# Tuning a nanobody against an archaeal PilT domain protein

Our target was a PilT protein domain protein from Archaea, and the sequence used may represent just one domain of it.

Target sequence: MKVLLDTSLLLPTLGIEVERADKILKRLRDHELYYSDFSILECLWVVNSLKKKGKFDYDSFESGIKSILECYAKADINAEIVLKAFEIHEMGHKDIIDCLLYSTALHNNMKFASLDNELKKFVRNNNLEYIFFK

Starting nanobody: EVQLVESGGGLVQPGGSLRLSCAASGYTFSLFEMGWYRQAPGKGREFVAAIYKTGLTIYADSVKGRFTISRDNSKNTVYLQMNSLRAEDTAVYYCAASERGSPDPGYWGQGTQVTVSS

Computed backbone of the complex, before any changes:
Amino acid sequence: MKVLLDTSLLLPTLGIEVERADKILKRLRDHELYYSDFSILECLWVVNSLKKKGKFDYDSFESGIKSILECYAKADINAEIVLKAFEIHEMGHKDIIDCLLYSTALHNNMKFASLDNELKKFVRNNNLEYIFFK
Amino acid sequence: EVQLVESGGGLVQPGGSLRLSCAASGYTFSLFEMGWYRQAPGKGREFVAAIYKTGLTIYADSVKGRFTISRDNSKNTVYLQMNSLRAEDTAVYYCAASERGSPDPGYWGQGTQVTVSS
């Protein structure tokens, strides 16, 4: 099936260890994996912060970015995705990037692989379609 | 427009534990990272631990395995659980927060004193 990866599930490919990611990444092995430019932007924000803290490995980042862009498919936005993300943000989910990623997955009939329990809870509590990859 | 308030500092014996809290208020939606820095007398401020919006946690090598950073988003509060404290951990501990796109902290708390003494 088609699965859009949240930022936290892209970070390990960049050489950044993420707690609880290994188990879900093993289950993703046999699926068609997608990334969003918004998650790439968030990865860059993490990388810049890690660099300031002396925790940055350029070689891992370089090889990881090339691997994502060569091996995963890109999920693009359109007007319907942006408008849905705005609607979800207005419902009370404060993180506009999370709203964009969820809406991207929803519009493209993808599962959304995420470690974000707050977003999952928000989706349930607001009667939105539950599309999270398990 | 973001305010950070630390609490939980104090005097503790070596090997003991403390839990620091940092409550954030104001326009917290722009924050990408919250964390802790510390400054011992006569030394520069050094990184201790951070937690990112993505859930990633990172630690300075000197505290890894002894300190744990966590977050309660319903309270806009970040915690630092400090175990197996040593005299070298004595410092003023500052909560810090960074906005999206900014690798340097833009907001700082007033600091809370942690003293590890026999």

The site was mostly helical, with a few loops alongside. On the target, Trp45, Val46, Leu50 and Ile16 offered hydrophobic surface. Its Glu42, Asp95 and Asp98 formed an acidic group, while its Lys52, Lys53, Lys55 and Lys94 supplied positive charge. Residues are numbered sequentially along each chain, not by an antibody scheme.

All the structures and shifts in binding we will discuss came from computation, not from measurement. Each variant was made from the best design up to that point, which we will call the parent sequence, and was compared with it.

## 1. Serine in place of Ala50

We began in the binder's CDR2, with serine in place of Ala50, a residue that only grazed target Lys53. The variant scored about level with the parent sequence, so alanine stayed. Serine made the same marginal contact, and its added hydroxyl apparently found nothing useful to do.

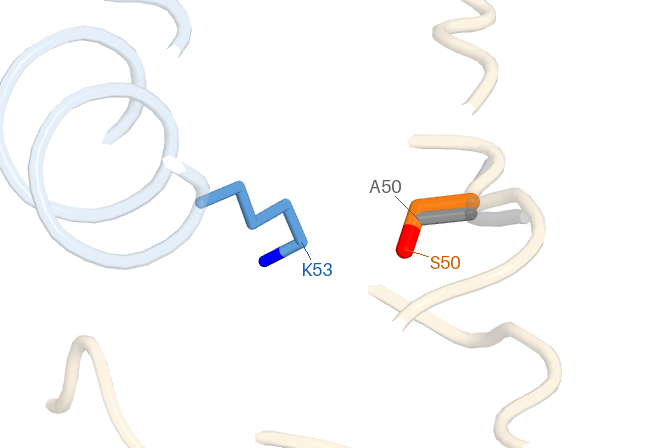
Serine (orange) in place of binder Ala50 (gray), with target Lys53 in blue. These views use one predicted model apiece and draw its polar contacts as dashes; the description keeps to bonds found in a majority of the models.

## 2. Phenylalanine in place of Glu33

In CDR1, binder Glu33 made a hydrogen bond to target Ser49 and a salt bridge with target Lys53. With phenylalanine in its place, predicted affinity was lower, and the change was dropped. The ring rested against that lysine, but both polar interactions were gone. Packing alone was probably a poor exchange for a well-placed negative charge.

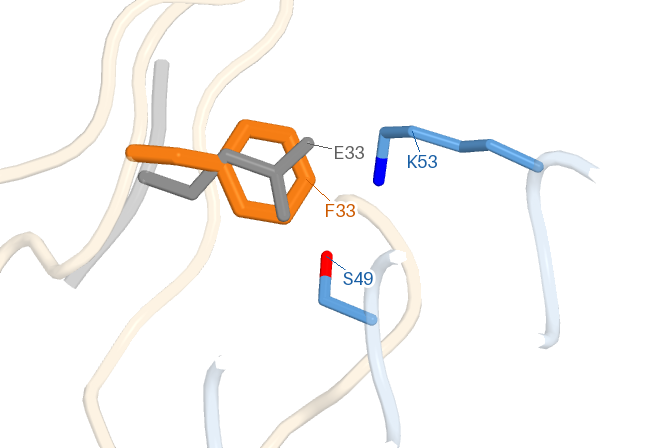
Phenylalanine in place of binder Glu33, with target Ser49 and Lys53.

## 3. Leucine in place of Tyr52

Next came leucine in place of Tyr52, a CDR2 residue that lay against target Ser49 and Leu50 and hydrogen-bonded to the serine. This variant was superior by the score and became the parent sequence.

Leucine settled against target Val46. Elsewhere, binder Leu31 gained contact with target Asp95, while binder Phe29 lost target Lys94 and binder Phe32 lost target Trp45 and Val46. A smaller hydrophobic side chain may have let the loops sit more comfortably, although with so much shifting we cannot credit any single contact.

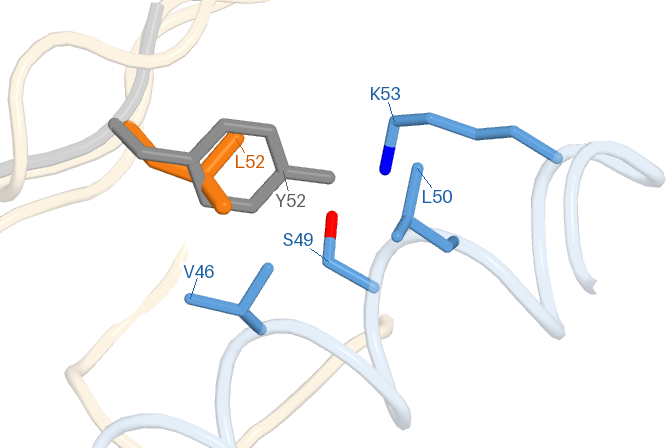
Leucine in place of binder Tyr52, with target Val46, Ser49, Leu50 and Lys53.

## 4. Valine in place of Thr54

In the new parent sequence, Thr54 of CDR2 made a hydrogen bond through its backbone to target Ser8. Valine in its place gave higher predicted affinity, and it was carried forward together with Leu52. The hydrogen bond disappeared, and valine packed against target Thr7. Valine is shaped much like threonine but has a methyl instead of the hydroxyl, so this spot probably preferred a nonpolar group, which is cheaper to remove from water.

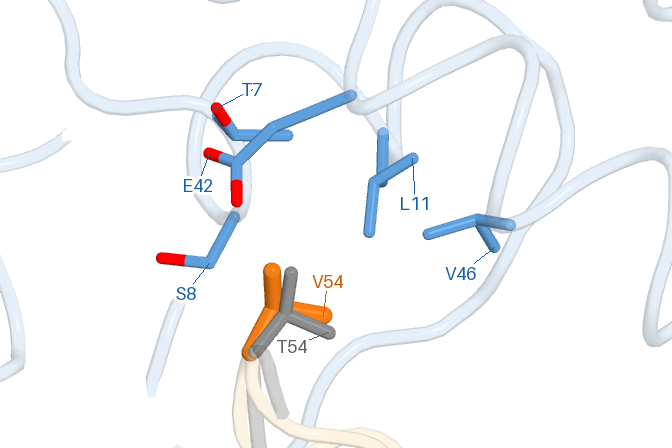
Valine in place of binder Thr54, with target Thr7, Ser8, Leu11, Glu42 and Val46.

## 5. Arginine in place of Pro103

Over in CDR3, binder Pro103 rested against target Asn48 and Lys52. The variant with arginine in its place scored below the parent sequence and was set aside. Arginine touched the asparagine but no longer the lysine. Repulsion between positive charges may have contributed, as may the loss of proline's restraint on the loop.

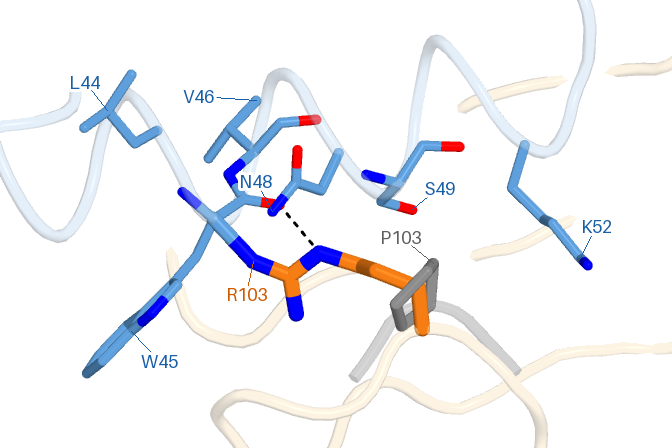
Arginine in place of binder Pro103, with target residues including Trp45, Asn48, Ser49 and Lys52.

## 6. Phenylalanine in place of Pro103

What about phenylalanine in place of Pro103, the same neighbor of target Asn48 and Lys52? Predicted affinity was far lower, and proline stayed. Yet the ring touched both residues, its backbone hydrogen-bonded to the lysine, and binder Val54 picked up contact with target Glu42. These contacts did not explain the drop. One possibility is that the loop depended on proline's compact, rigid shape.

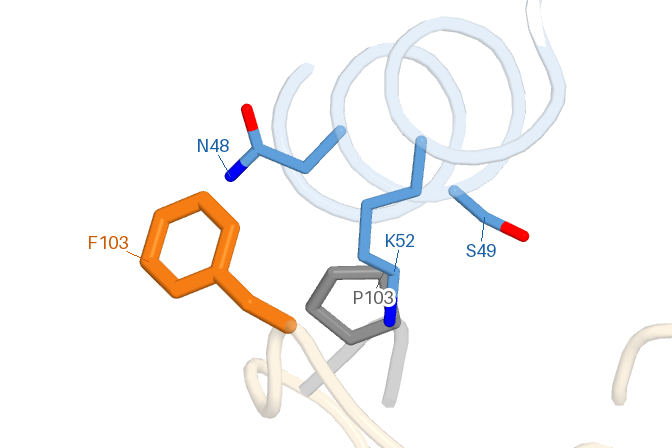
Phenylalanine in place of binder Pro103, with target Asn48, Ser49 and Lys52.

## 7. Alanine in place of Ile58

Back in CDR2, binder Ile58 leaned on target Leu50 and Lys53. Alanine in its place was expected neither to help nor to hurt, and it was not adopted.

Alanine scarcely reached those residues or target Lys55. Meanwhile, binder Leu52 moved from target Val46 to Leu50, and binder Gly55 formed a backbone-to-backbone hydrogen bond with target Glu19. The binder's own Lys53 lost its packing and salt bridge with target Asp95. The gains and losses may have roughly cancelled.

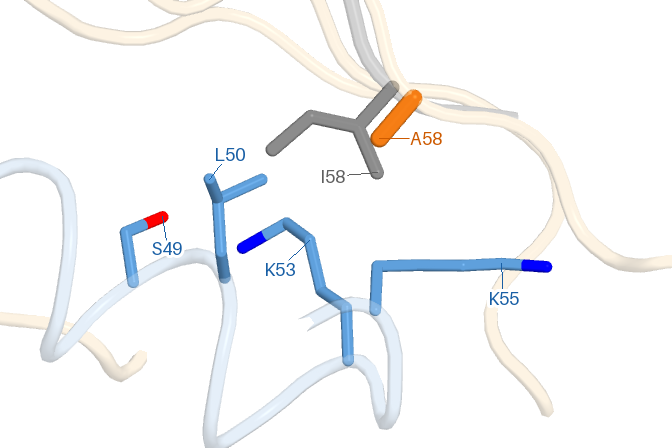
Alanine in place of binder Ile58, with target Ser49, Leu50, Lys53 and Lys55.

## 8. Tyrosine in place of Pro103

This variant put tyrosine in place of Pro103, where CDR3 met target Asn48 and Lys52. It was inferior by the score and was discarded. Tyrosine kept only the contact with the lysine. Charged and aromatic replacements had now both fallen short, which suggested a shared cause in their bulk or in the loss of proline's backbone constraint.

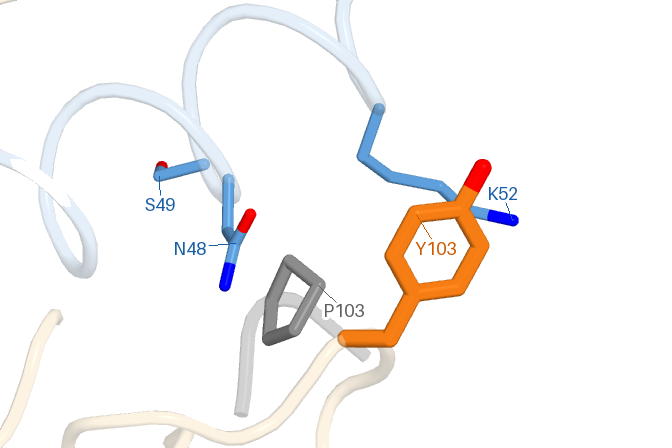
Tyrosine in place of binder Pro103, with target Asn48, Ser49 and Lys52.

## 9. Tryptophan in place of Ile58

Then came tryptophan in place of Ile58, the CDR2 side chain lying against target Leu50 and Lys53. The variant scored far below the parent sequence, so isoleucine remained. The complex could not be modelled reliably, leaving the new contacts unknown. Since alanine had been tolerated, a reasonable guess is that the large ring did not fit.

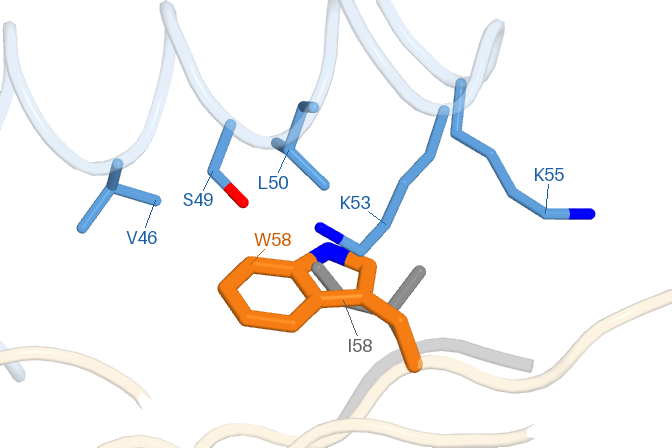
Tryptophan in place of binder Ile58, with target Val46, Ser49, Leu50, Lys53 and Lys55.

## 10. Asparagine in place of Leu52

Binder Leu52, in CDR2, sat against target Val46. Asparagine in its place was expected to hurt, and leucine was retained. Although similar in size, the polar side chain only brushed the valine. Taken with the earlier tyrosine, this suggested that the position favored both moderate size and hydrophobic character.

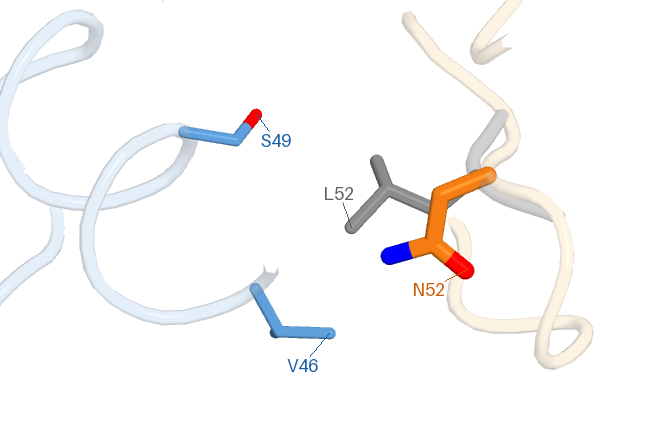
Asparagine in place of binder Leu52, with target Val46 and Ser49.

## 11. Glutamine in place of Thr28

In CDR1, binder Thr28 touched target Lys94. With glutamine in its place, predicted affinity was essentially unchanged, and the parent sequence stood. Glutamine made only glancing contact with the lysine, so the packing at this position probably contributed little.

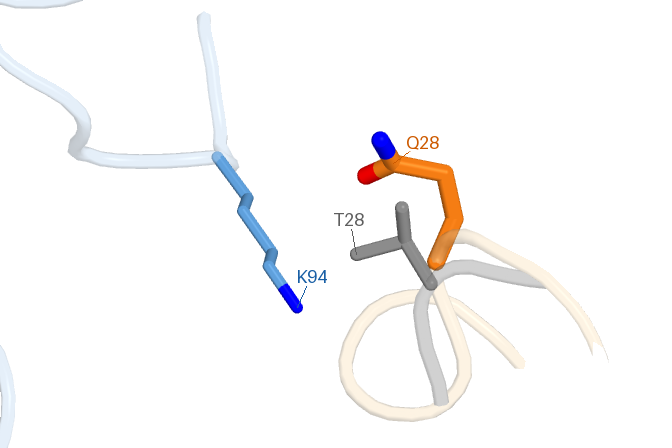
Glutamine in place of binder Thr28, with target Lys94.

## 12. Glutamate in place of Asp104

Binder Asp104, in CDR3, lay against target Lys52 and formed a salt bridge with it. Glutamate in its place scored about the same, and aspartate was kept. Both interactions survived the extra methylene group. A lysine side chain is flexible, and this one could presumably meet an acid of either length.

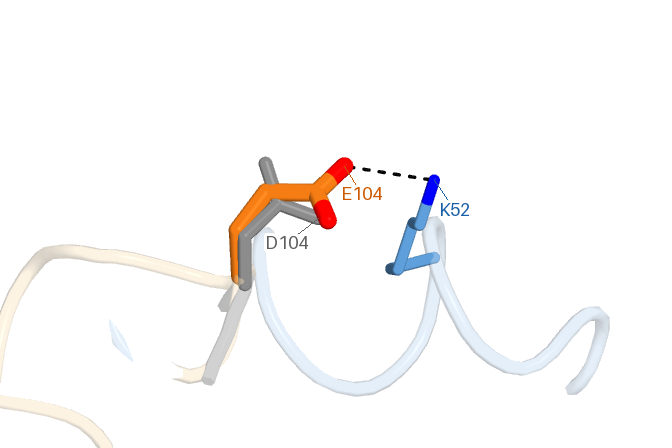
Glutamate in place of binder Asp104, with target Lys52.

## 13. Leucine in place of Tyr59

The next change was leucine in place of Tyr59, a CDR2 residue whose backbone hydrogen-bonded to target Lys55. The score hardly distinguished the variant from the parent sequence, which stayed as it was. Leucine made the same bond, and since that bond used the main chain, the side chain likely mattered little.

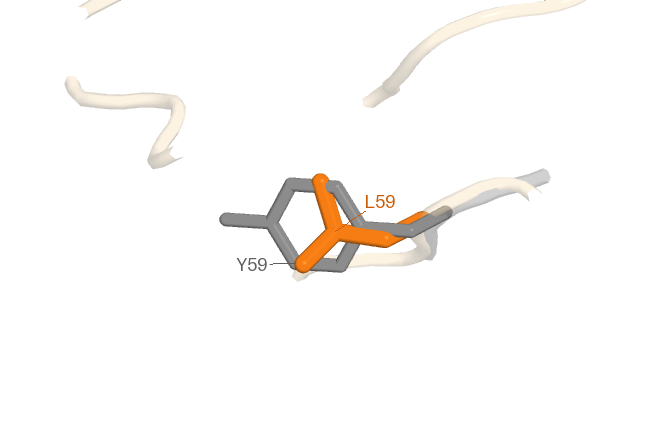
Leucine in place of binder Tyr59, with no target residue near enough to be drawn.

## 14. Lysine in place of Gly101

Binder Gly101, in CDR3, was just within reach of target Trp45 and Asn48. Lysine in its place left predicted affinity about where it had been, and it was not carried forward. The lysine lay against the tryptophan, and binder Val54 gained contact with target Glu42. The cost of ordering a long, flexible side chain may have offset the added packing.

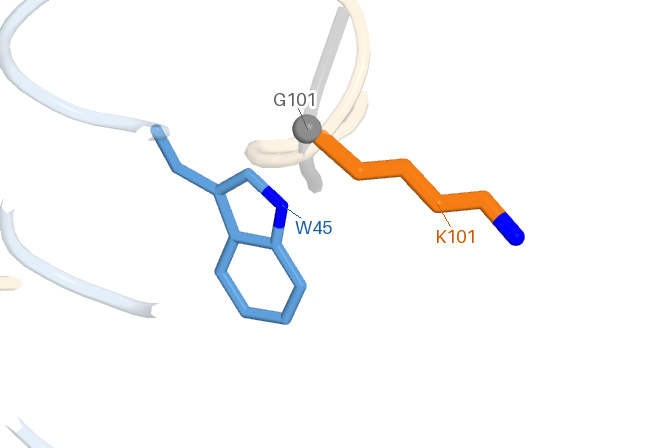
Lysine in place of binder Gly101, with target Trp45.

## 15. Lysine in place of Leu31

In CDR1, binder Leu31 rested on target Asp95. With lysine in its place, the variant scored below the parent sequence and was dropped. The new side chain formed no salt bridge with that aspartate. Instead, it packed against target Lys94 and hydrogen-bonded to its backbone. That bond probably could not repay the loss of leucine's packing and the approach of two positive residues.

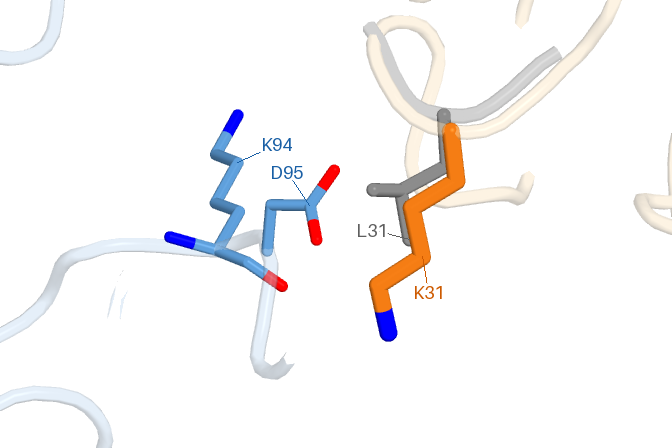
Lysine in place of binder Leu31, with target Lys94 and Asp95.

## 16. Glutamine in place of Leu56

Binder Leu56, in CDR2, made a hydrophobic contact with Ile16 in a target loop. Glutamine in its place proved inferior by the score, so leucine stayed. Glutamine still touched the isoleucine and added a hydrogen bond to the backbone of target Glu17. Bringing an amide against this nonpolar surface may have cost more than the bond returned.

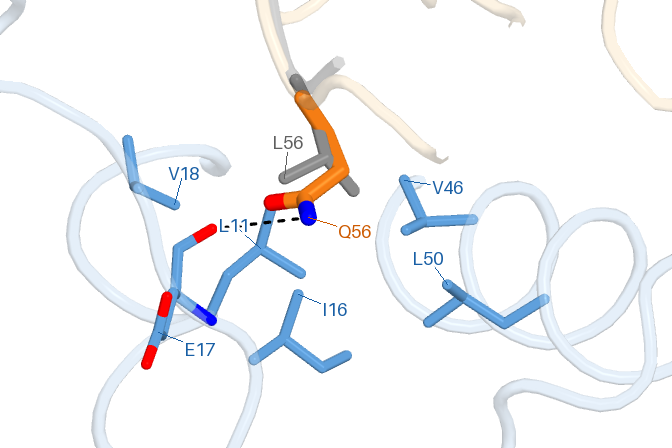
Glutamine in place of binder Leu56, with target residues including Leu11, Ile16, Glu17 and Val18.

## 17. Glutamate in place of Ser30

Binder Ser30, in CDR1, lightly brushed target Glu118. Glutamate in its place was expected to make little difference, and serine was retained. The glutamate packed against target Lys94 and formed a salt bridge with it. Water competes well for exposed charges, which may be why the new pair brought no clear benefit.

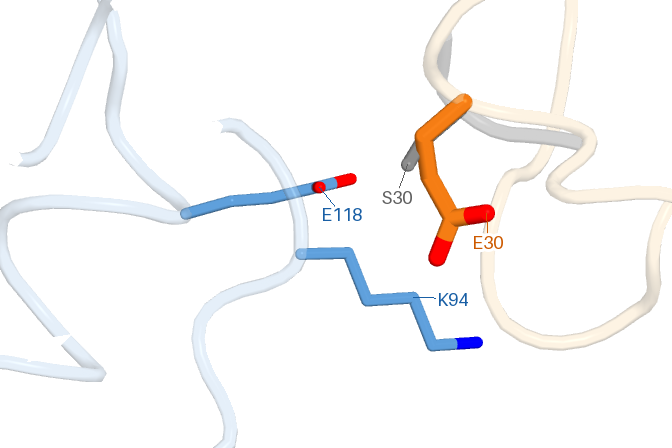
Glutamate in place of binder Ser30, with target Lys94 and Glu118.

## The resulting design and what the target wanted

The best design overall was variant 4, with leucine in place of Tyr52 and valine in place of Thr54. Its predicted affinity was higher than that of the starting nanobody, and its interface was modelled with moderate confidence.

Final sequence: EVQLVESGGGLVQPGGSLRLSCAASGYTFSLFEMGWYRQAPGKGREFVAAILKVGLTIYADSVKGRFTISRDNSKNTVYLQMNSLRAEDTAVYYCAASERGSPDPGYWGQGTQVTVSS

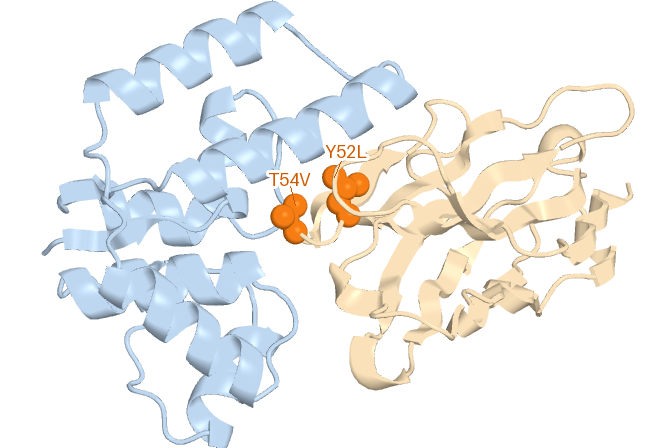
The whole final complex, with the target in pale blue, the binder in pale orange, and the changed binder side chains, Leu52 and Val54, as orange spheres.

So what did this target want? In CDR2, the predictions favored modest, nonpolar side chains: binder Leu52 against target Val46, binder Val54 against target Thr7, and binder Leu56 against target Ile16. Elsewhere on the binder, they preferred leucine to lysine at position 31, and proline to every replacement tried at 103.

Around that packing, the modelled interface matched charges. Binder Glu33 engaged target Ser49 and Lys53, and either acid at binder position 104 paired with target Lys52. Binder Lys53 met target Glu42, Asp95 and Asp98, binder Arg100 met target Trp45 and Asp95, and binder Asp61 met target Lys55. Those three binder residues were never varied, so their importance remained untested.

The predictions argued against large side chains at binder position 103, tryptophan at 58, polar amides at 52 or 56, and trading the acid at 33 for an aromatic ring. They were indifferent to the changes tried at 28, 30, 50, 59 and 101, even when a contact was added. Overall, they favored keeping the existing charge pairs and the CDR3 proline while fitting compact hydrophobic side chains to the target's nonpolar surface.